Learning nanobody design against a DUF1330 protein

The target is a bacterial DUF1330 domain-containing protein: MLFLYIENVNNLNMKKGYWNGQVFEIKNEEKWNNYLSKYTEIAKKHLENNTGNFVPIFAGQPMGKIQGANLMFAALVEFNSLQEALDCFKGEEYQSAFAELGENPEEAVIRNLSIFEGG

The starting nanobody, numbered sequentially like the target, is: QVQLQESGGGLVQAGGSLRLSCAASGSISFILSMGWYRQAPGKQRELVAAINFIGYKNYANSVKGRFTISRDNAANTVYLQMNSLKPEDTAVYYCNVFLRLPGRRAEDYWGQGTQVTVSS

Modelled complex:
Amino acid sequence: MLFLYIENVNNLNMKKGYWNGQVFEIKNEEKWNNYLSKYTEIAKKHLENNTGNFVPIFAGQPMGKIQGANLMFAALVEFNSLQEALDCFKGEEYQSAFAELGENPEEAVIRNLSIFEGG
Amino acid sequence: QVQLQESGGGLVQAGGSLRLSCAASGSISFILSMGWYRQAPGKQRELVAAINFIGYKNYANSVKGRFTISRDNAANTVYLQMNSLKPEDTAVYYCNVFLRLPGRRAEDYWGQGTQVTVSS
Repeated sequence: MLFLYIENVNNLNMKKGYWNGQVFEIKNEEKWNNYLSKYTEIAKKHLENNTGNFVPIFAGQPMGKIQGANLMFAALVEFNSLQEALDCFKGEEYQSAFAELGENPEEAVIRNLSIFEGG
Repeated sequence: QVQLQESGGGLVQAGGSLRLSCAASGSISFILSMGWYRQAPGKQRELVAAINFIGYKNYANSVKGRFTISRDNAANTVYLQMNSLKPEDTAVYYCNVFLRLPGRRAEDYWGQGTQVTVSS
């Protein structure tokens, strides 16, 4: 009787997607709050329905600075895959939220927003 | 599995201040939102203030400018600073936490409530 199962090897191919946000300065609080309000509605929908997208891994303020620029806030948010992370970014709901930052987002907030594949 | 420890209520004269706190404990995977609702006799429970994991704060119109919500993530604790209190703020205040336990979808948890009474 053979106990070798290919199933266990295949589980190593499930890579997640991630959004990493780092906020350094809020220059326009009204625009930033409008963005956050729409972001919150999207995230809540996914979290209430357990979709696997918009799952926060960490979020918060640093306890202190070790090196580099002054970071106000950072978050790491998990998605089912790199493709779903990209699709959520490009989607109408998120782009509507993103538009709240105005034509020049850097006039509202100084931040990095980057998308990664984990693994 | 989740325990909410509320404190800070009581009796205060109009114009005074109170500070509510609510600490969440248990096998929590992640706290997504924390805050308070209140219920006066004969009224429906209403949102007072909440703060979520990305720092978005939501206040009822009746408390804006008077109440301030904040969160200590290391202690899983939310605070409500209640200034310029009015008799209309008299109610039972319920801590609400929207959180995820390991392997479960996110759900709301409620405290037992703490009485706030504002006298003339």

Every structure and binding outcome here is computed, and none is measured.

Problem: Is the nanobody a better or worse binder after I54D, F98A and R100I?

Solution: It is predicted to bind far worse, and the model cannot place it reliably. Originally, I54 in CDR2 rests against target L36 and Y39, while in CDR3 F98 meets target E48 and R100 grazes target L47, V55 and P56. A charge beside the hydrophobic helix residues may be costly. The starting design remains the current lead.

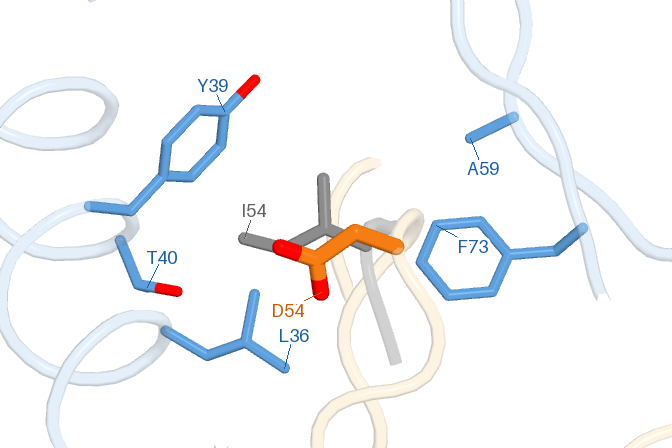
I54D is shown with the old side chain gray, the new one orange, and target residues including L36 and Y39 blue. In every panel, a dashed line is a polar contact in that particular model; the text goes by what most predictions agree on, which may be fewer bonds.

Problem: Is the F30L, F53L, R100Y variant an upgrade over the current lead?

Solution: No, it is a large predicted downgrade, with no dependable binding mode. In the lead, F30 in CDR1 covers target strand residues P56 and F58, and F53 in CDR2 touches target A43 and P56. Leucines may cover the proline less well than flat rings do, though R100Y could also contribute.

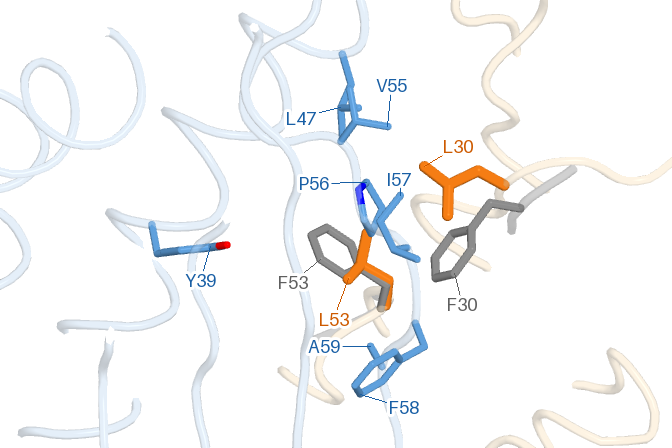
F53L and F30L are overlaid on the earlier pose near target P56 and F58.

Problem: How does the I54A, K57I, E107K, D108E variant bind compared with the current lead?

Solution: It is predicted to bind far more weakly, and its placement is uncertain. Of the four original residues, only I54 touches the target steadily. Alanine's short reach is therefore a suspect, alongside three changes in charge.

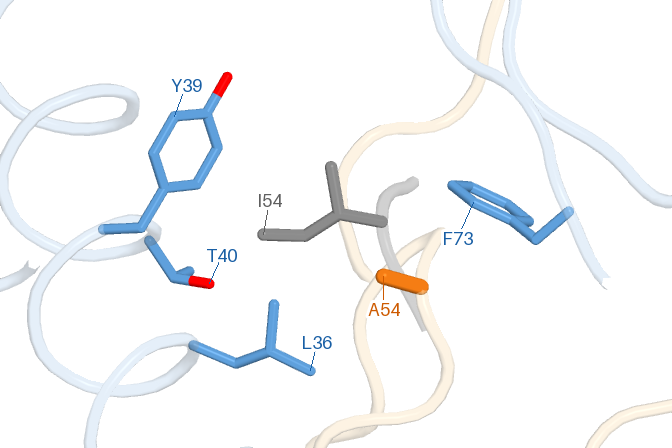
I54A appears beside target L36 and Y39.

Problem: Which direction does affinity move with L32H, Y56N and F98L?

Solution: Predicted affinity moves sharply downward, and no convincing complex emerges. The lead's L32 in CDR1 lies against target L47 and P56. Its Y56 in CDR2 spans target L36, S37 and T40, hydrogen bonding to the serine. The more polar replacements plausibly weaken both patches.

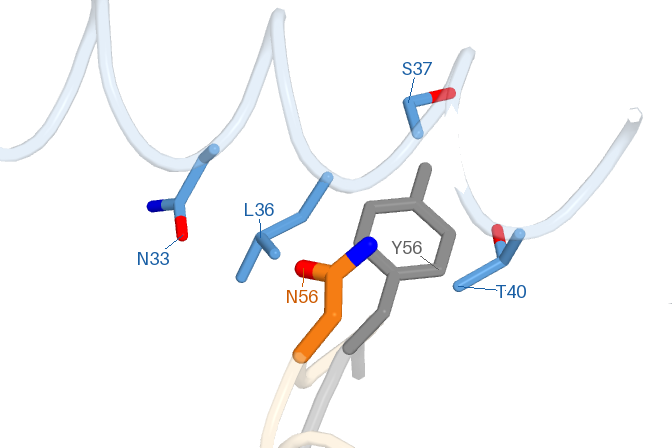
Y56N is drawn with target L36, S37 and T40.

Problem: Is binding enhanced by F30L, L32T, F53M and I54F?

Solution: No, predicted binding is diminished. F54 leaves target L36 but reaches target A59, F73 and A75, and Y56 gains target N33. Meanwhile, L30 loses target F58, M53 loses target A43, and T32 only brushes target L47. The losses seem to outweigh the gains.

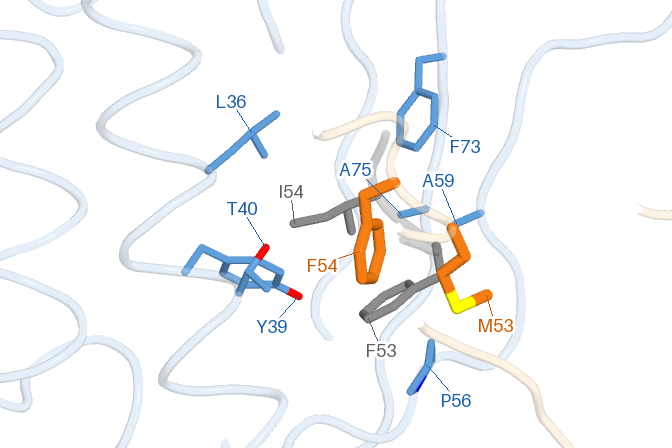
I54F and F53M appear among target Y39, P56, A59 and F73.

Problem: Do F30D, F53V and I54V make a better or worse binder than the current lead?

Solution: They make a much worse one in the prediction, without a trustworthy pose. All three shrink hydrophobic contact residues, probably uncovering the surface around target Y39 and P56, and D30 adds a charge there.

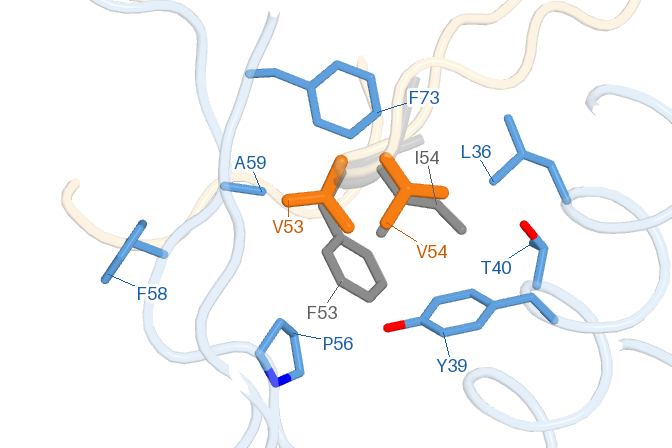
I54V and F53V are shown near target L36, Y39 and P56.

Problem: Are F53Y, I54E and A106M together an upgrade?

Solution: No, they are a steep predicted downgrade, with no reliable fit. Position 54 again brings an acid to a hydrophobic patch. That may be the cause, but the new hydroxyl at 53 and the extra bulk at CDR3 position 106, near target L47, are not tested separately.

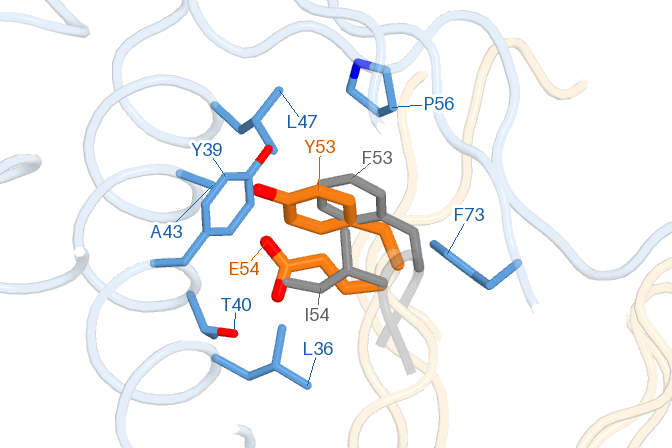
I54E and F53Y are laid onto the earlier pose beside target Y39 and P56.

Problem: How does the L32T, I54Y, F98Y, R100K variant compare with the current lead?

Solution: It is expected to bind far more weakly, and its position is unresolved. Threonine may give up the grip of L32 on target L47 and P56, while tyrosine may fit poorly at 54.

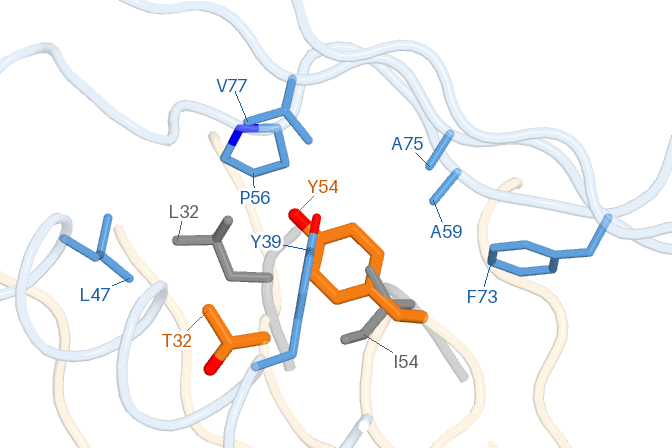
I54Y and L32T appear with target Y39, L47, P56 and F73.

Problem: Which way does affinity move with S29G, P102R and A106G?

Solution: Predicted affinity stays about where it is, so the lead is unchanged. S29 and P102 have no lasting target contact, and A106 only skims target L47, so little seems to be at stake. New contacts from F53 to target A59 and from Y56 to target N33 bring no net benefit.

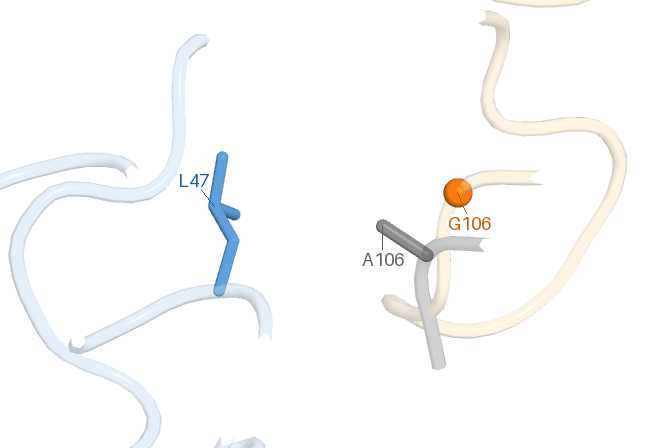
A106G is shown beside target L47.

Problem: Is binding enhanced by L32W, I54N, F98L and G103N?

Solution: Yes, predicted binding is greatly enhanced, and this variant becomes the current lead. W32 spreads across target helix residues T40, A43, K44 and L47. N54 trades hydrophobic packing for a hydrogen bond to target T40, L98 grazes target L47, and N103 makes no steady contact. F53 also gains target Y39 and A59, and R100 settles against target V55. The broad tryptophan ring is a plausible contributor, although no variant isolates it.

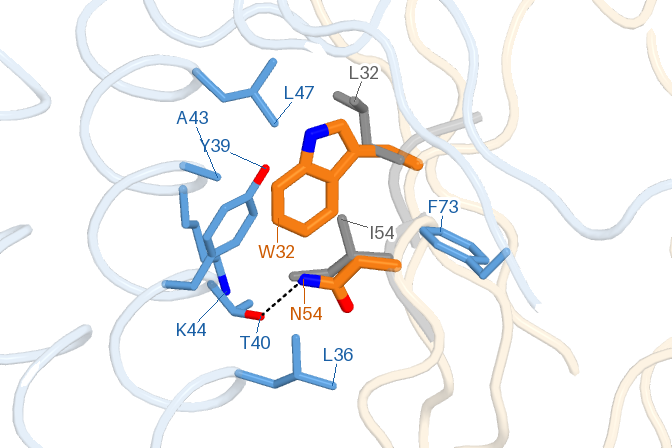
L32W and I54N are drawn with target T40, A43, K44 and L47.

Problem: Is the current lead a better or worse binder after F53E, Y56W and R104Y?

Solution: It is predicted to be far worse, with no credible pose. Glutamate replaces a ring nestled among target Y39, A43, P56 and A59. Position 56 loses its hydroxyl near target S37, and tyrosine cannot reproduce the salt bridge from R104 in CDR3 to target E78. Any of these could hurt.

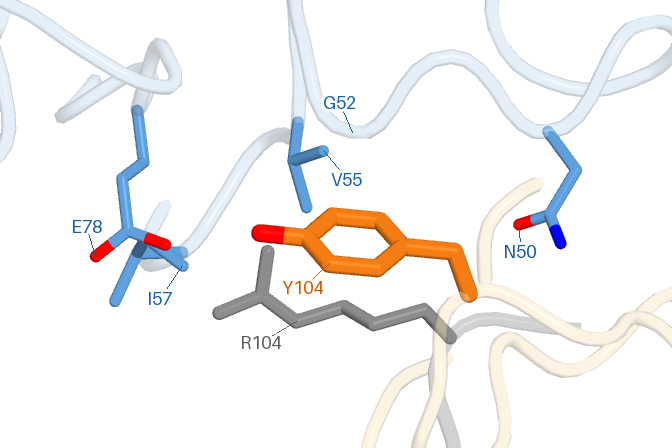
R104Y is overlaid on the earlier pose near target V55 and E78.

Problem: Is the R100H, R104H, A106G variant an upgrade?

Solution: No, it is a major predicted downgrade. H100 touches target L47 and V55 but lacks the arginine's hydrogen bond to the target P56 backbone. H104 meets target G52 in place of V55 and E78, and G106 eases off target L47. Shorter and mostly neutral, histidine probably cannot supply the reach and charge of arginine.

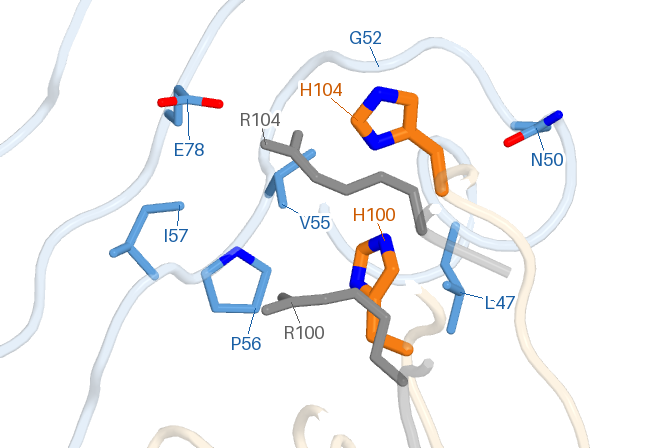
R104H and R100H appear with target V55, P56 and E78.

Problem: How does the F53Y, Y56S, N58D variant bind relative to the current lead?

Solution: It is predicted to bind more tightly and takes over as lead. Y53 keeps target P56 and A59, S56 touches target L36 and T40 without the bond to target S37, and D58 has no steady partner. The binder's N52 gains packing against target T40, but the contacts do not clearly explain the improvement.

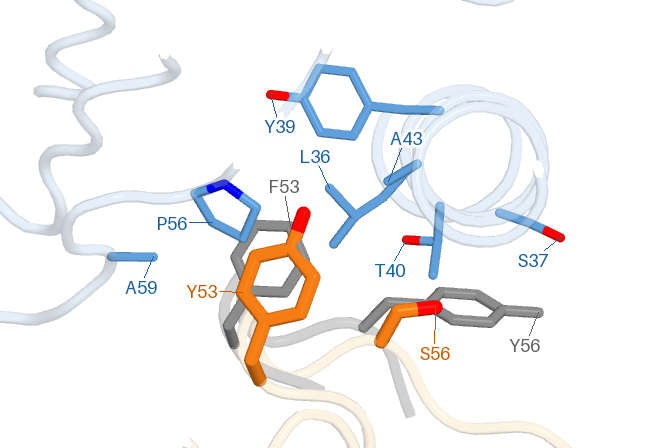
F53Y and Y56S are shown with target L36, T40, P56 and A59.

Problem: Which direction does affinity move with F30Y, Y53G, S56T and R104H?

Solution: Computed affinity moves far downward, leaving no dependable complex. Glycine removes the ring lying on target P56 and A59, and histidine again replaces the arginine paired with target E78. Both are likelier culprits than the two milder mutations.

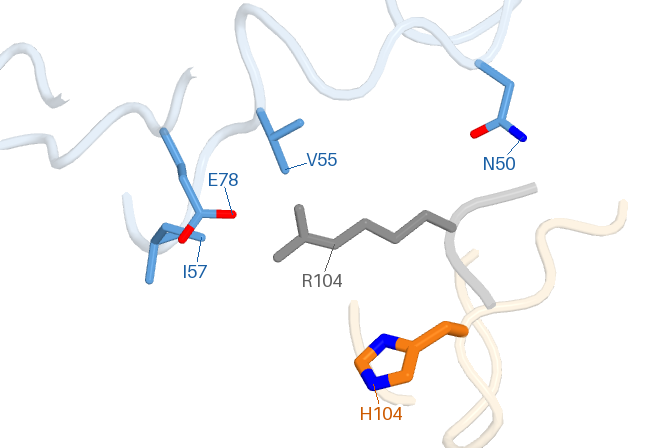
R104H is laid onto the earlier pose beside target V55 and E78.

Problem: Is binding enhanced by N54I, S56Y and A106G?

Solution: Yes, modelled binding is enhanced, making this the current lead. The restored I54 contacts target L36, Y39 and F73, and the restored Y56 lies along target N33, L36, S37 and T40, bonding to the serine. F30 gains target I57 and F58, while G106 barely reaches target L47. At target T40, N52 exchanges packing for a hydrogen bond and W32 loses contact. Fuller coverage by CDR2 may explain the gain.

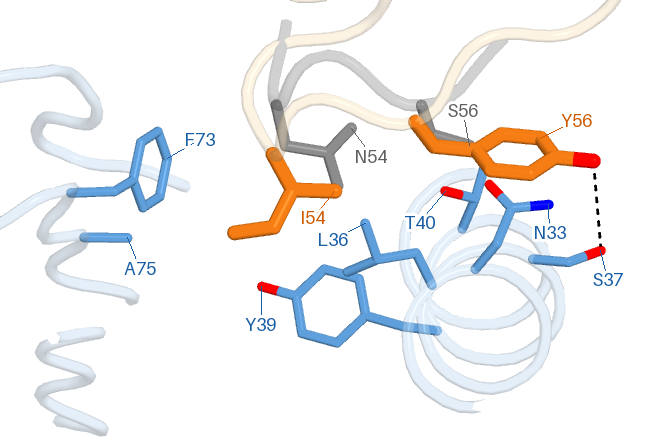
S56Y and N54I appear with target L36, S37, Y39 and F73.

Problem: Do F30G, I54F and G55T leave the nanobody a better or worse binder?

Solution: It is predicted to bind much worse and cannot be positioned with confidence. Glycine strips away the ring covering target P56, I57 and F58, and the larger residues at 54 and 55 may crowd the loop near target L36.

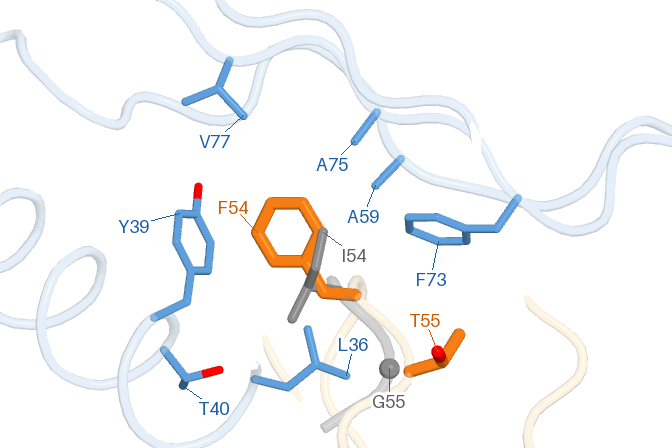
I54F and G55T are drawn near target L36, Y39 and F73.

Problem: Is the Y56F, L98F, G106A variant an upgrade over the current lead?

Solution: No, it is a predicted downgrade. F56 keeps the same packing partners but cannot hydrogen bond to target S37, and F98 and A106 only brush target L47. Y53 also loses its hydrogen bond and packing with target Y39, and F30 loses target I57. The missing hydrogen bonds may account for part of the decline.

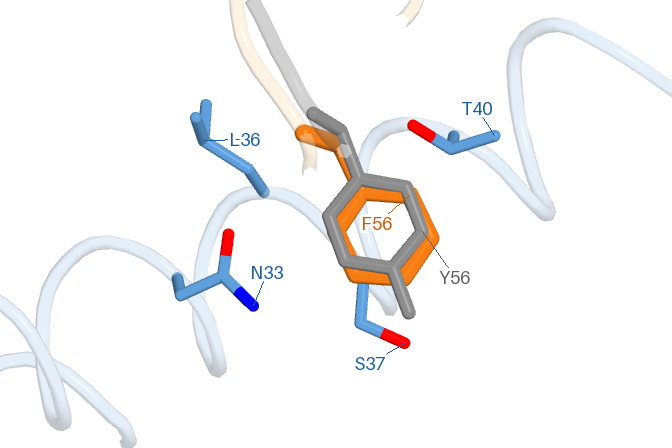
Y56F is shown beside target N33, L36, S37 and T40.

Problem: How does the Y56V, L98F, G106S variant bind compared with the current lead?

Solution: It is predicted to bind far more weakly, so the lead stands. V56 retains only target L36, while F98 rests on target L47 and S106 hardly meets it. R104 gains target G52, but Y53 parts from target Y39 and R100 loses its bond to target P56. Since a small serine served at 56 in an earlier lead, these wider losses may matter as much as the missing ring.

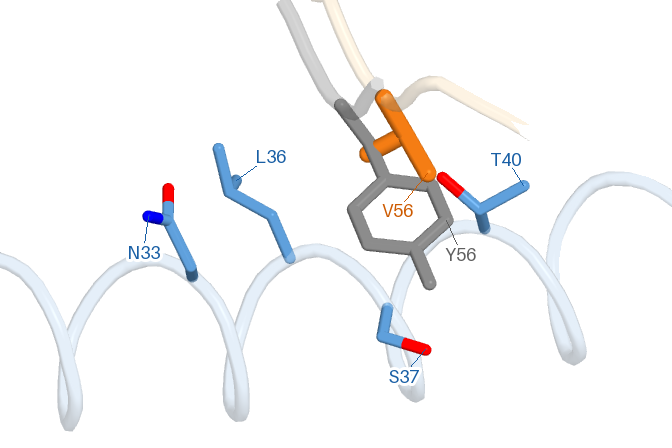
Y56V appears with target N33, L36, S37 and T40.

The best design overall carries L32W, F53Y, N58D, F98L, G103N and A106G, and is predicted to bind far better than the start, with a confidently modelled interface: QVQLQESGGGLVQAGGSLRLSCAASGSISFIWSMGWYRQAPGKQRELVAAINYIGYKDYANSVKGRFTISRDNAANTVYLQMNSLKPEDTAVYYCNVLLRLPNRRGEDYWGQGTQVTVSS

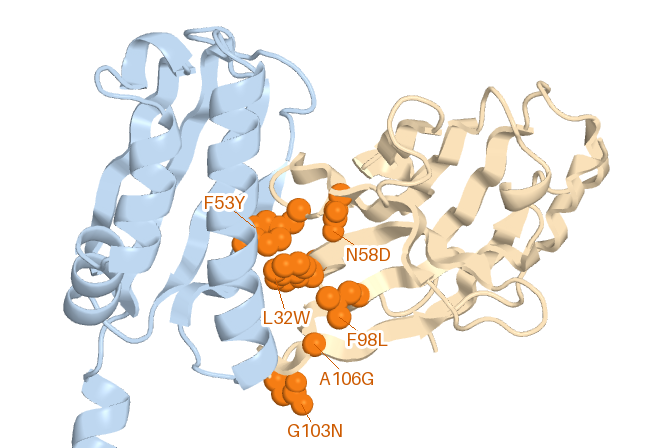
The final complex shows the target in pale blue and the binder in pale orange, with side chains that differ from the start as orange spheres.

Against this target, the predictions favor broad aromatic coverage of the helix and its neighboring strand. In CDR1, that means F30 over target P56 to F58 and W32 against target A43, K44, L47 and P56. In CDR2, they favor a ring at 53, where tyrosine can bond to target Y39, and N52 bonding to target T40. I54 and Y56 give the best design its packing around target L36 and its bond to target S37, although asparagine and serine there are workable in combination with other mutations.

In CDR3, the predictions favor long, positive arginines at 100 and 104, reaching the target P56 backbone and target E78, with L98 beside target L47 and R105 against target N50. They disfavor variants with acids at 30, 53 or 54, without the ring at 30 or 53, or with R100 or R104 replaced. Because every variant combines several mutations, each of these preferences remains an inference.